Interviewer: The target is ribonuclease P protein component 2 from a Candidatus Woesearchaeota archaeon: MKPILPSLREKNRYIVYALKSDKKLKFDDIKMAIEKAHLDFLGELGSASSGIRVMDHFSQNKGIVKVNSKFLDKSRVALMMMDKVKGSKVEVKNVGVSGTLKKAKAKFFNNGGGV

The starting design is a 65-residue minibinder: SPSKKELKEIKQEMKNRLNRLKAENSGMSKAALKKYLSRIIEKVANMFSPEVKKAIYEALAEVLQ

Where do they meet?

Designer: The target offers helical patches around F41 and from D73 to M81, beside a strand that includes E91 to N94. The binder's first helix lies against target F41 and K74, and its second against M80 and M81. All structures and binding changes here are computed, not measured.

Interviewer: We compare each variant with the template, the best design so far. Is predicted binding tighter or looser after L21Y and F48K?

Designer: Looser, with no reliable pose. Binder L21 only grazes target M81, while F48 rests on R76 and V77. Lysine would replace that ring with a positive charge near an arginine, a plausible cost, though either mutation could be responsible.

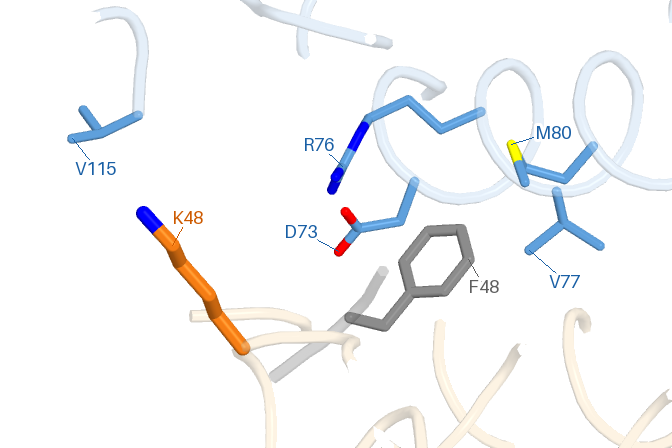
F48K laid onto the template's pose near target R76, V77 and M80, with the old side chain gray, the new one orange and target residues blue. In every panel, a dashed line is a polar contact in that particular model; the text follows the consensus of the predictions, so the two can differ.

Interviewer: Does the variant with E9Y and R17Q still hold onto the target as well in the prediction?

Designer: No, less well, and its placement is uncertain. Binder E9 forms a salt bridge with target K74, and R17 lies against F41 and M81. Giving up the charge pair or the long arginine could matter.

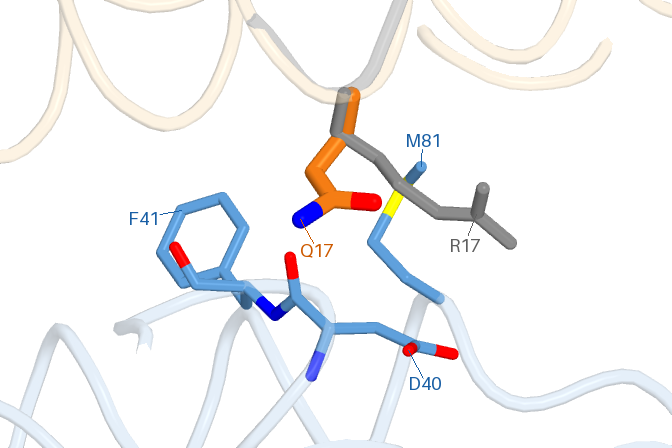
R17Q laid onto the template's pose near target D40, F41 and M81.

Interviewer: Does E13L leave predicted binding unchanged?

Designer: No, it goes up sharply. The glutamate touches only target F41, whereas leucine reaches F41, L42 and K74. That spot seems to prefer a nonpolar side chain, which can nestle among the ring, the leucine and the lysine's hydrocarbon stem. Binder I10 loses target K74 and R17 loses M81, but this becomes the template.

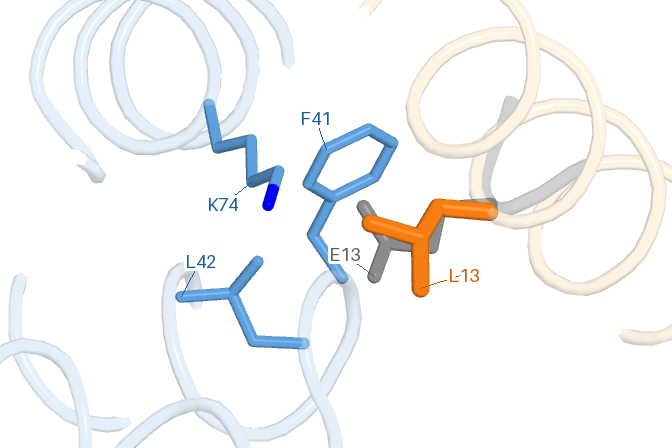
E13L beside target F41, L42 and K74.

Interviewer: Tighter or looser in the model after L13I and V44L?

Designer: Much looser, without a dependable pose. Binder L13 fits against target F41, L42 and K74, and V44 against M80 and M81. Both mutations stay hydrophobic, so I suspect shape: isoleucine branches nearer the backbone, and leucine is bigger than valine.

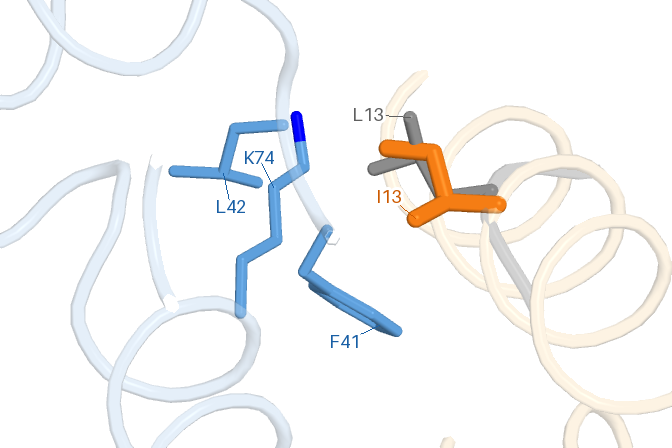
L13I beside target F41, L42 and K74.

Interviewer: With L13A and M14K, is the binder expected to hold on as well?

Designer: No, far less well, and no pose is convincing. Alanine removes most of binder L13, and lysine brings a charge to where M14 meets target F41 and M81. Either could spoil the nonpolar packing.

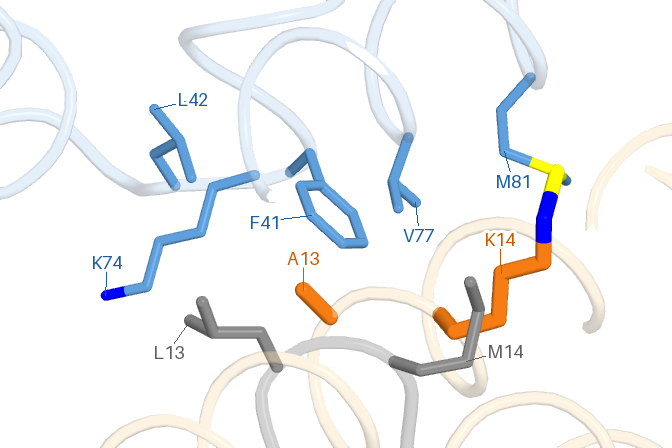
L13A and M14K among target F41, L42, K74, V77 and M81.

Interviewer: Does I40K leave computed binding unchanged?

Designer: Yes, essentially. The binder's lysine keeps isoleucine's contact with target M81 and adds a salt bridge to D83, while binder F48 picks up M80. Perhaps water competes too well for that charge pair to pay off. The template keeps I40.

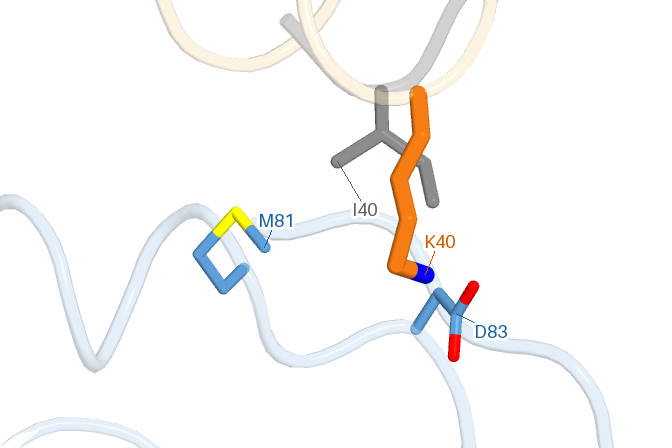
I40K beside target M81 and D83.

Interviewer: Is L13R predicted to bind tighter or looser?

Designer: Much looser, with no trustworthy pose. This mutation comes alone, so it shows how sensitive binder position 13 is. A long, positive side chain probably fits poorly against target F41 and L42, especially beside the positive K74.

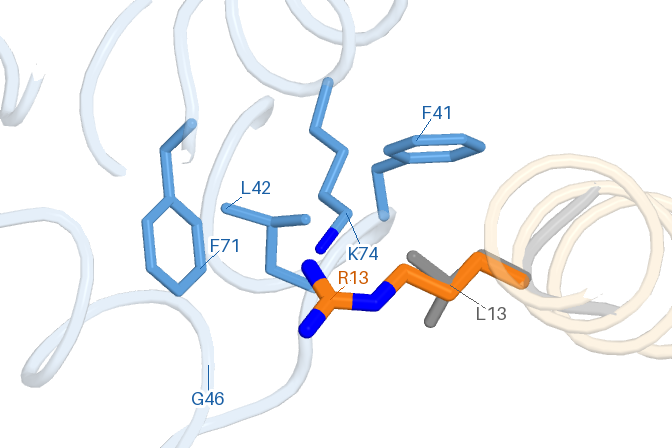
L13R laid onto the template's pose near target F41, L42 and K74.

Interviewer: Does the L21F variant hold on as well in the model?

Designer: No, less well. Phenylalanine settles against target M81, which leucine only brushes, and binder Y36 gains a hydrogen bond to target D83. Those contacts don't explain the decline.

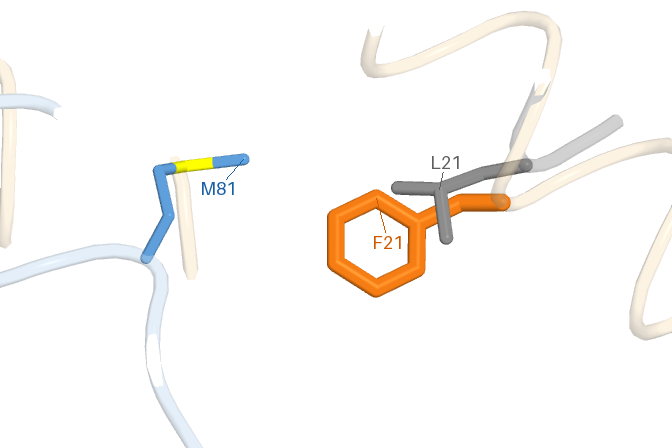
L21F beside target M81.

Interviewer: Do R20Q and V52I leave predicted binding unchanged?

Designer: No, it goes up, and both enter the template. Binder R20 hydrogen-bonds to the backbone of target D40, which glutamine hardly reaches. In the third helix, isoleucine rests against target D73, which valine only skims. The extra packing may outweigh the lost bond, but I can't separate the two mutations.

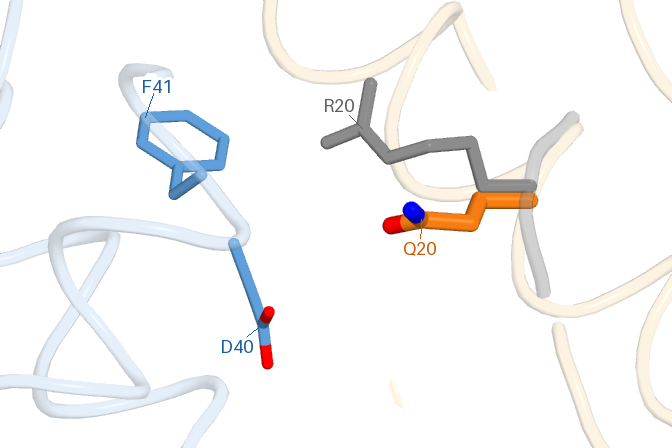
R20Q beside target D40 and F41.

Interviewer: Tighter or looser after E6R, by the prediction?

Designer: Looser. Both binder side chains make only glancing contact with target K70. Arginine might be unwelcome near K70 and K74, but the contacts show no clear cause.

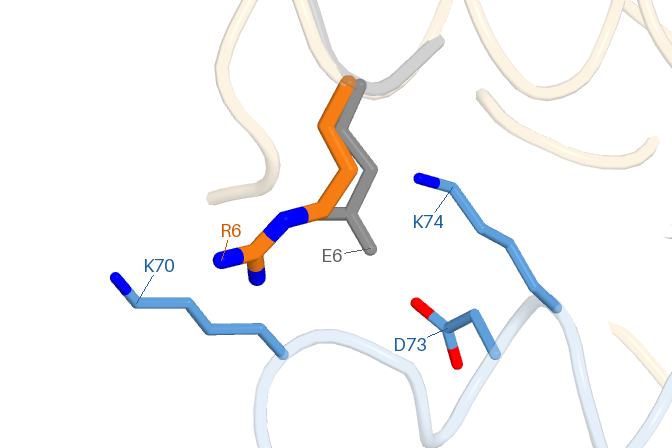
E6R near target K70, D73 and K74.

Interviewer: Is the variant with K43R and M47Q expected to hold on as well?

Designer: Yes, and even better. Binder R43 keeps the lysine's contact with target E91 and adds a hydrogen bond to the M80 backbone. Binder M47 lies against target M80 and N94, with a backbone hydrogen bond to R76. Glutamine instead lies against M80 and K93 and bonds to the backbone of V92 and N94. Its amide can both donate and accept hydrogen bonds, which should suit a strand edge. The pair shares the credit and joins the template.

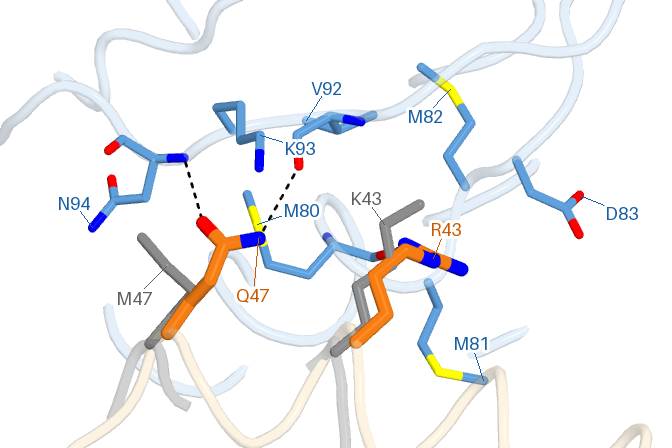
M47Q and K43R beside target M80, M81, V92, K93 and N94.

Interviewer: Do E24K and I56L leave modelled binding unchanged?

Designer: Yes, about the same, so the template stands. Binder position 24 has no lasting contact with either charge. Leucine at 56 loses most of isoleucine's contact with target V77, and binder Q47 loses its bond to target V92, apparently at little net cost.

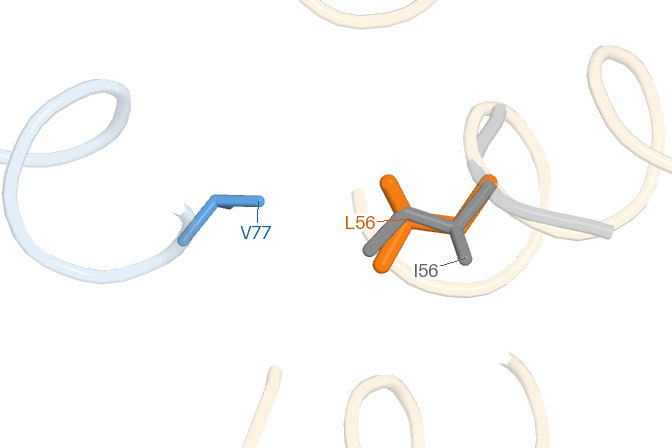
I56L beside target V77.

Interviewer: Tighter or looser predicted binding after I52H?

Designer: Looser. Histidine keeps the contact with target D73 and adds a hydrogen bond to it. Binder R17, Y36 and Q47 also gain contacts, while F48 loses target M80. That lost packing may matter more than the additions.

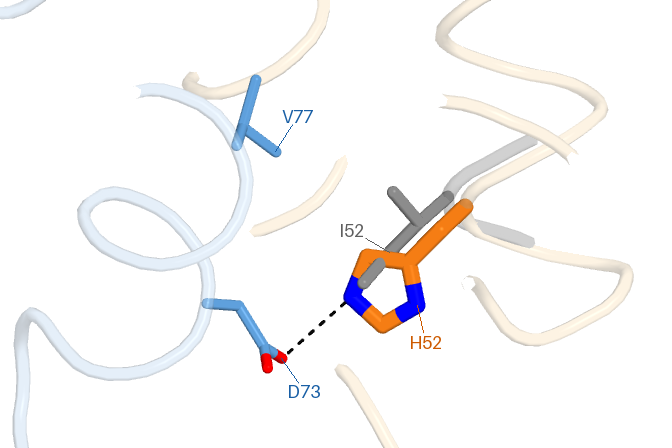
I52H beside target D73 and V77.

Interviewer: With L13E and Q47L, does the modelled binder hold on as well?

Designer: No, far less well. Glutamate at 13 keeps target F41 and forms a salt bridge with K74, but loses L42. Leucine at 47 touches target M80 and makes a backbone bond to R76, but cannot supply glutamine's bonds to the strand. Each site gets the opposite of the chemistry it seems to prefer.

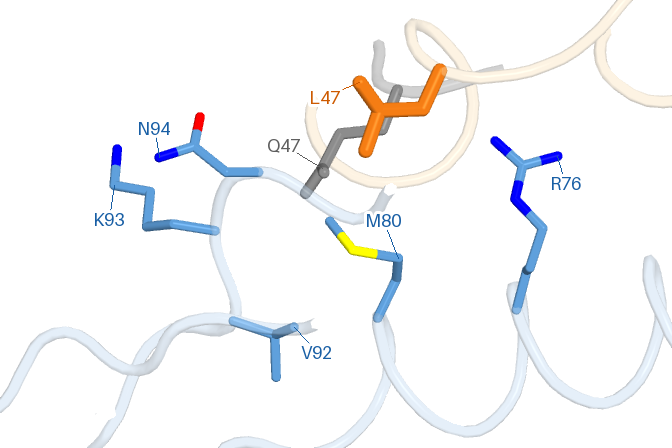
Q47L near target R76, M80, V92, K93 and N94.

Interviewer: Do P2K and E9Y leave computed binding unchanged?

Designer: No, it drops steeply. Lysine forms a salt bridge with target D73, which proline scarcely touches. Tyrosine still lies against target K74, but the salt bridge passes from binder E9 to E6, and Q47 loses its bond to target V92. Both variants containing E9Y fare worse, hinting that E9 matters, though neither isolates it.

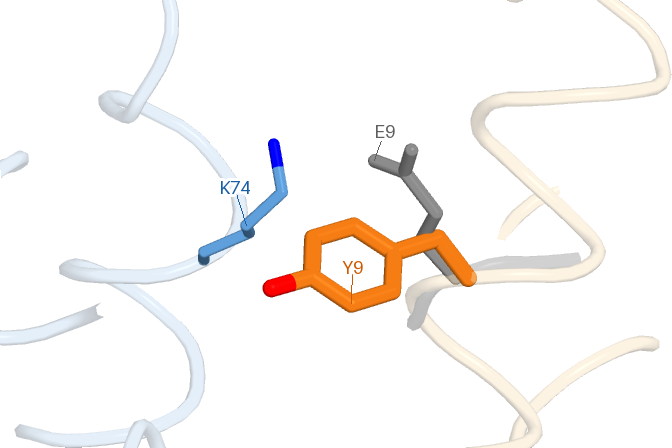
E9Y beside target K74.

Interviewer: Tighter or looser in the prediction after L13N and R43N?

Designer: Much looser. Asparagine at 13 touches target F41 and bonds to its backbone, but gives up L42 and K74. At 43 it seems too short to reach the target, losing arginine's contact with E91 and bond to M80.

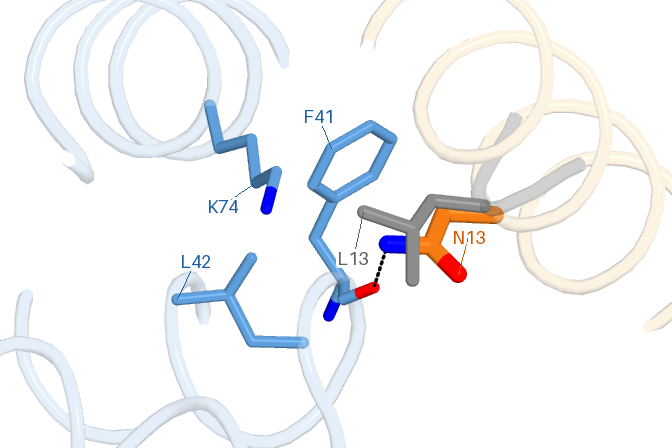
L13N near target F41, L42 and K74.

Interviewer: Is the variant with L21M and F48Y predicted to hold on as well?

Designer: No, far less well. Methionine makes fuller contact with target M81 than leucine does. Tyrosine keeps phenylalanine's contacts with target R76, V77 and M80 and adds hydrogen bonds to the R76 and V77 backbone. Burying a hydroxyl may be costly, but the contacts don't account for such a fall.

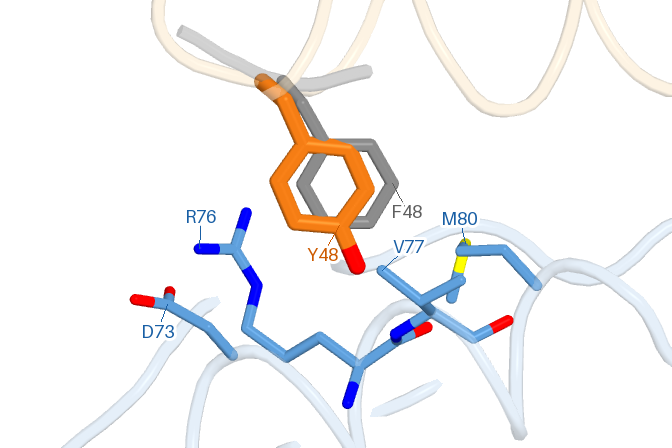
F48Y among target D73, R76, V77 and M80.

Interviewer: Do E9A and I52D leave predicted binding unchanged?

Designer: No, it falls sharply, and the binder shifts. Alanine touches target D73 and K74 but cannot form the salt bridge. Aspartate at 52 loses contact with target D73, plausibly through repulsion. In the new pose, binder I10 and L13 reach target V77, but M14 loses F41, R43 loses its bond to M80, and F48 loses R76.

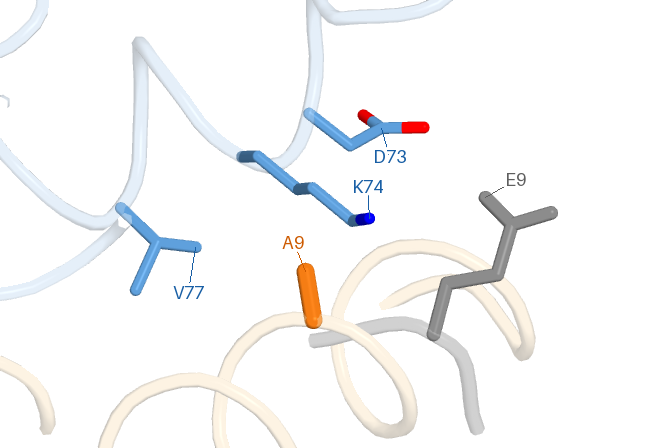
E9A near target D73, K74 and V77, with the old binder laid onto the new pose.

Interviewer: Tighter or looser in the model after E6S and M14L?

Designer: Looser. Serine removes a negative charge near target D73 but makes no lasting contact. Leucine touches target F41 and M81, as methionine does. Binder Q47 trades its bond to target V92 for a backbone bond to R76, and Y36 bonds to D83. Methionine's flexibility may give a better fit, but the cause is unclear.

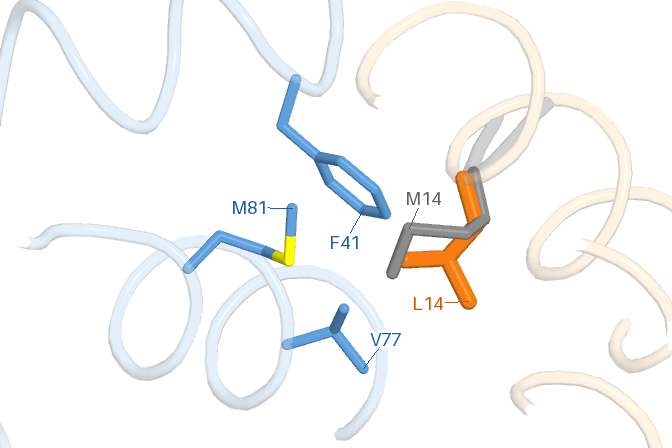
M14L among target F41, V77 and M81.

Interviewer: Which design comes out best overall?

Designer: The template carrying E13L, R20Q, K43R, M47Q and V52I. Its interface is confidently modelled, and its predicted binding is far better than the starting design's. Its sequence is: SPSKKELKEIKQLMKNRLNQLKAENSGMSKAALKKYLSRIIERVANQFSPEIKKAIYEALAEVLQ

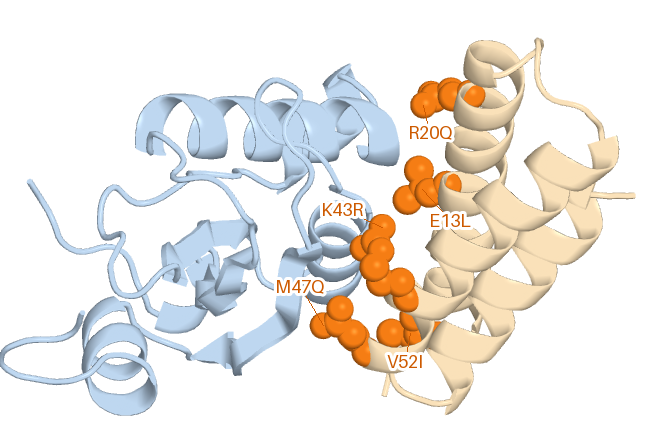
The final complex, with the target pale blue, the binder pale orange and the side chains that differ from the start as orange spheres.

Interviewer: What does this target want from a binder?

Designer: The predictions favor a nonpolar center, most clearly leucine at binder position 13 against target F41, L42 and K74. Around it, M14, V44 and F48 cover target F41, R76, V77, M80 and M81, and I52 rests on D73, though most of that evidence comes from paired mutations.

At the edges, they favor polar side chains long enough to reach a partner: binder E9 for target K74, R17 for D40, R43 for the M80 backbone, and Q47 for the backbone of V92 and N94. Binder positions 24, 40 and 56 appear to tolerate the changes tried.

They disfavor charged or small residues at binder position 13, a ring at 21, arginine at 6, and histidine or, probably, aspartate at 52. An added hydrogen bond or salt bridge is no guarantee of better predicted binding, especially when packing is lost along with it.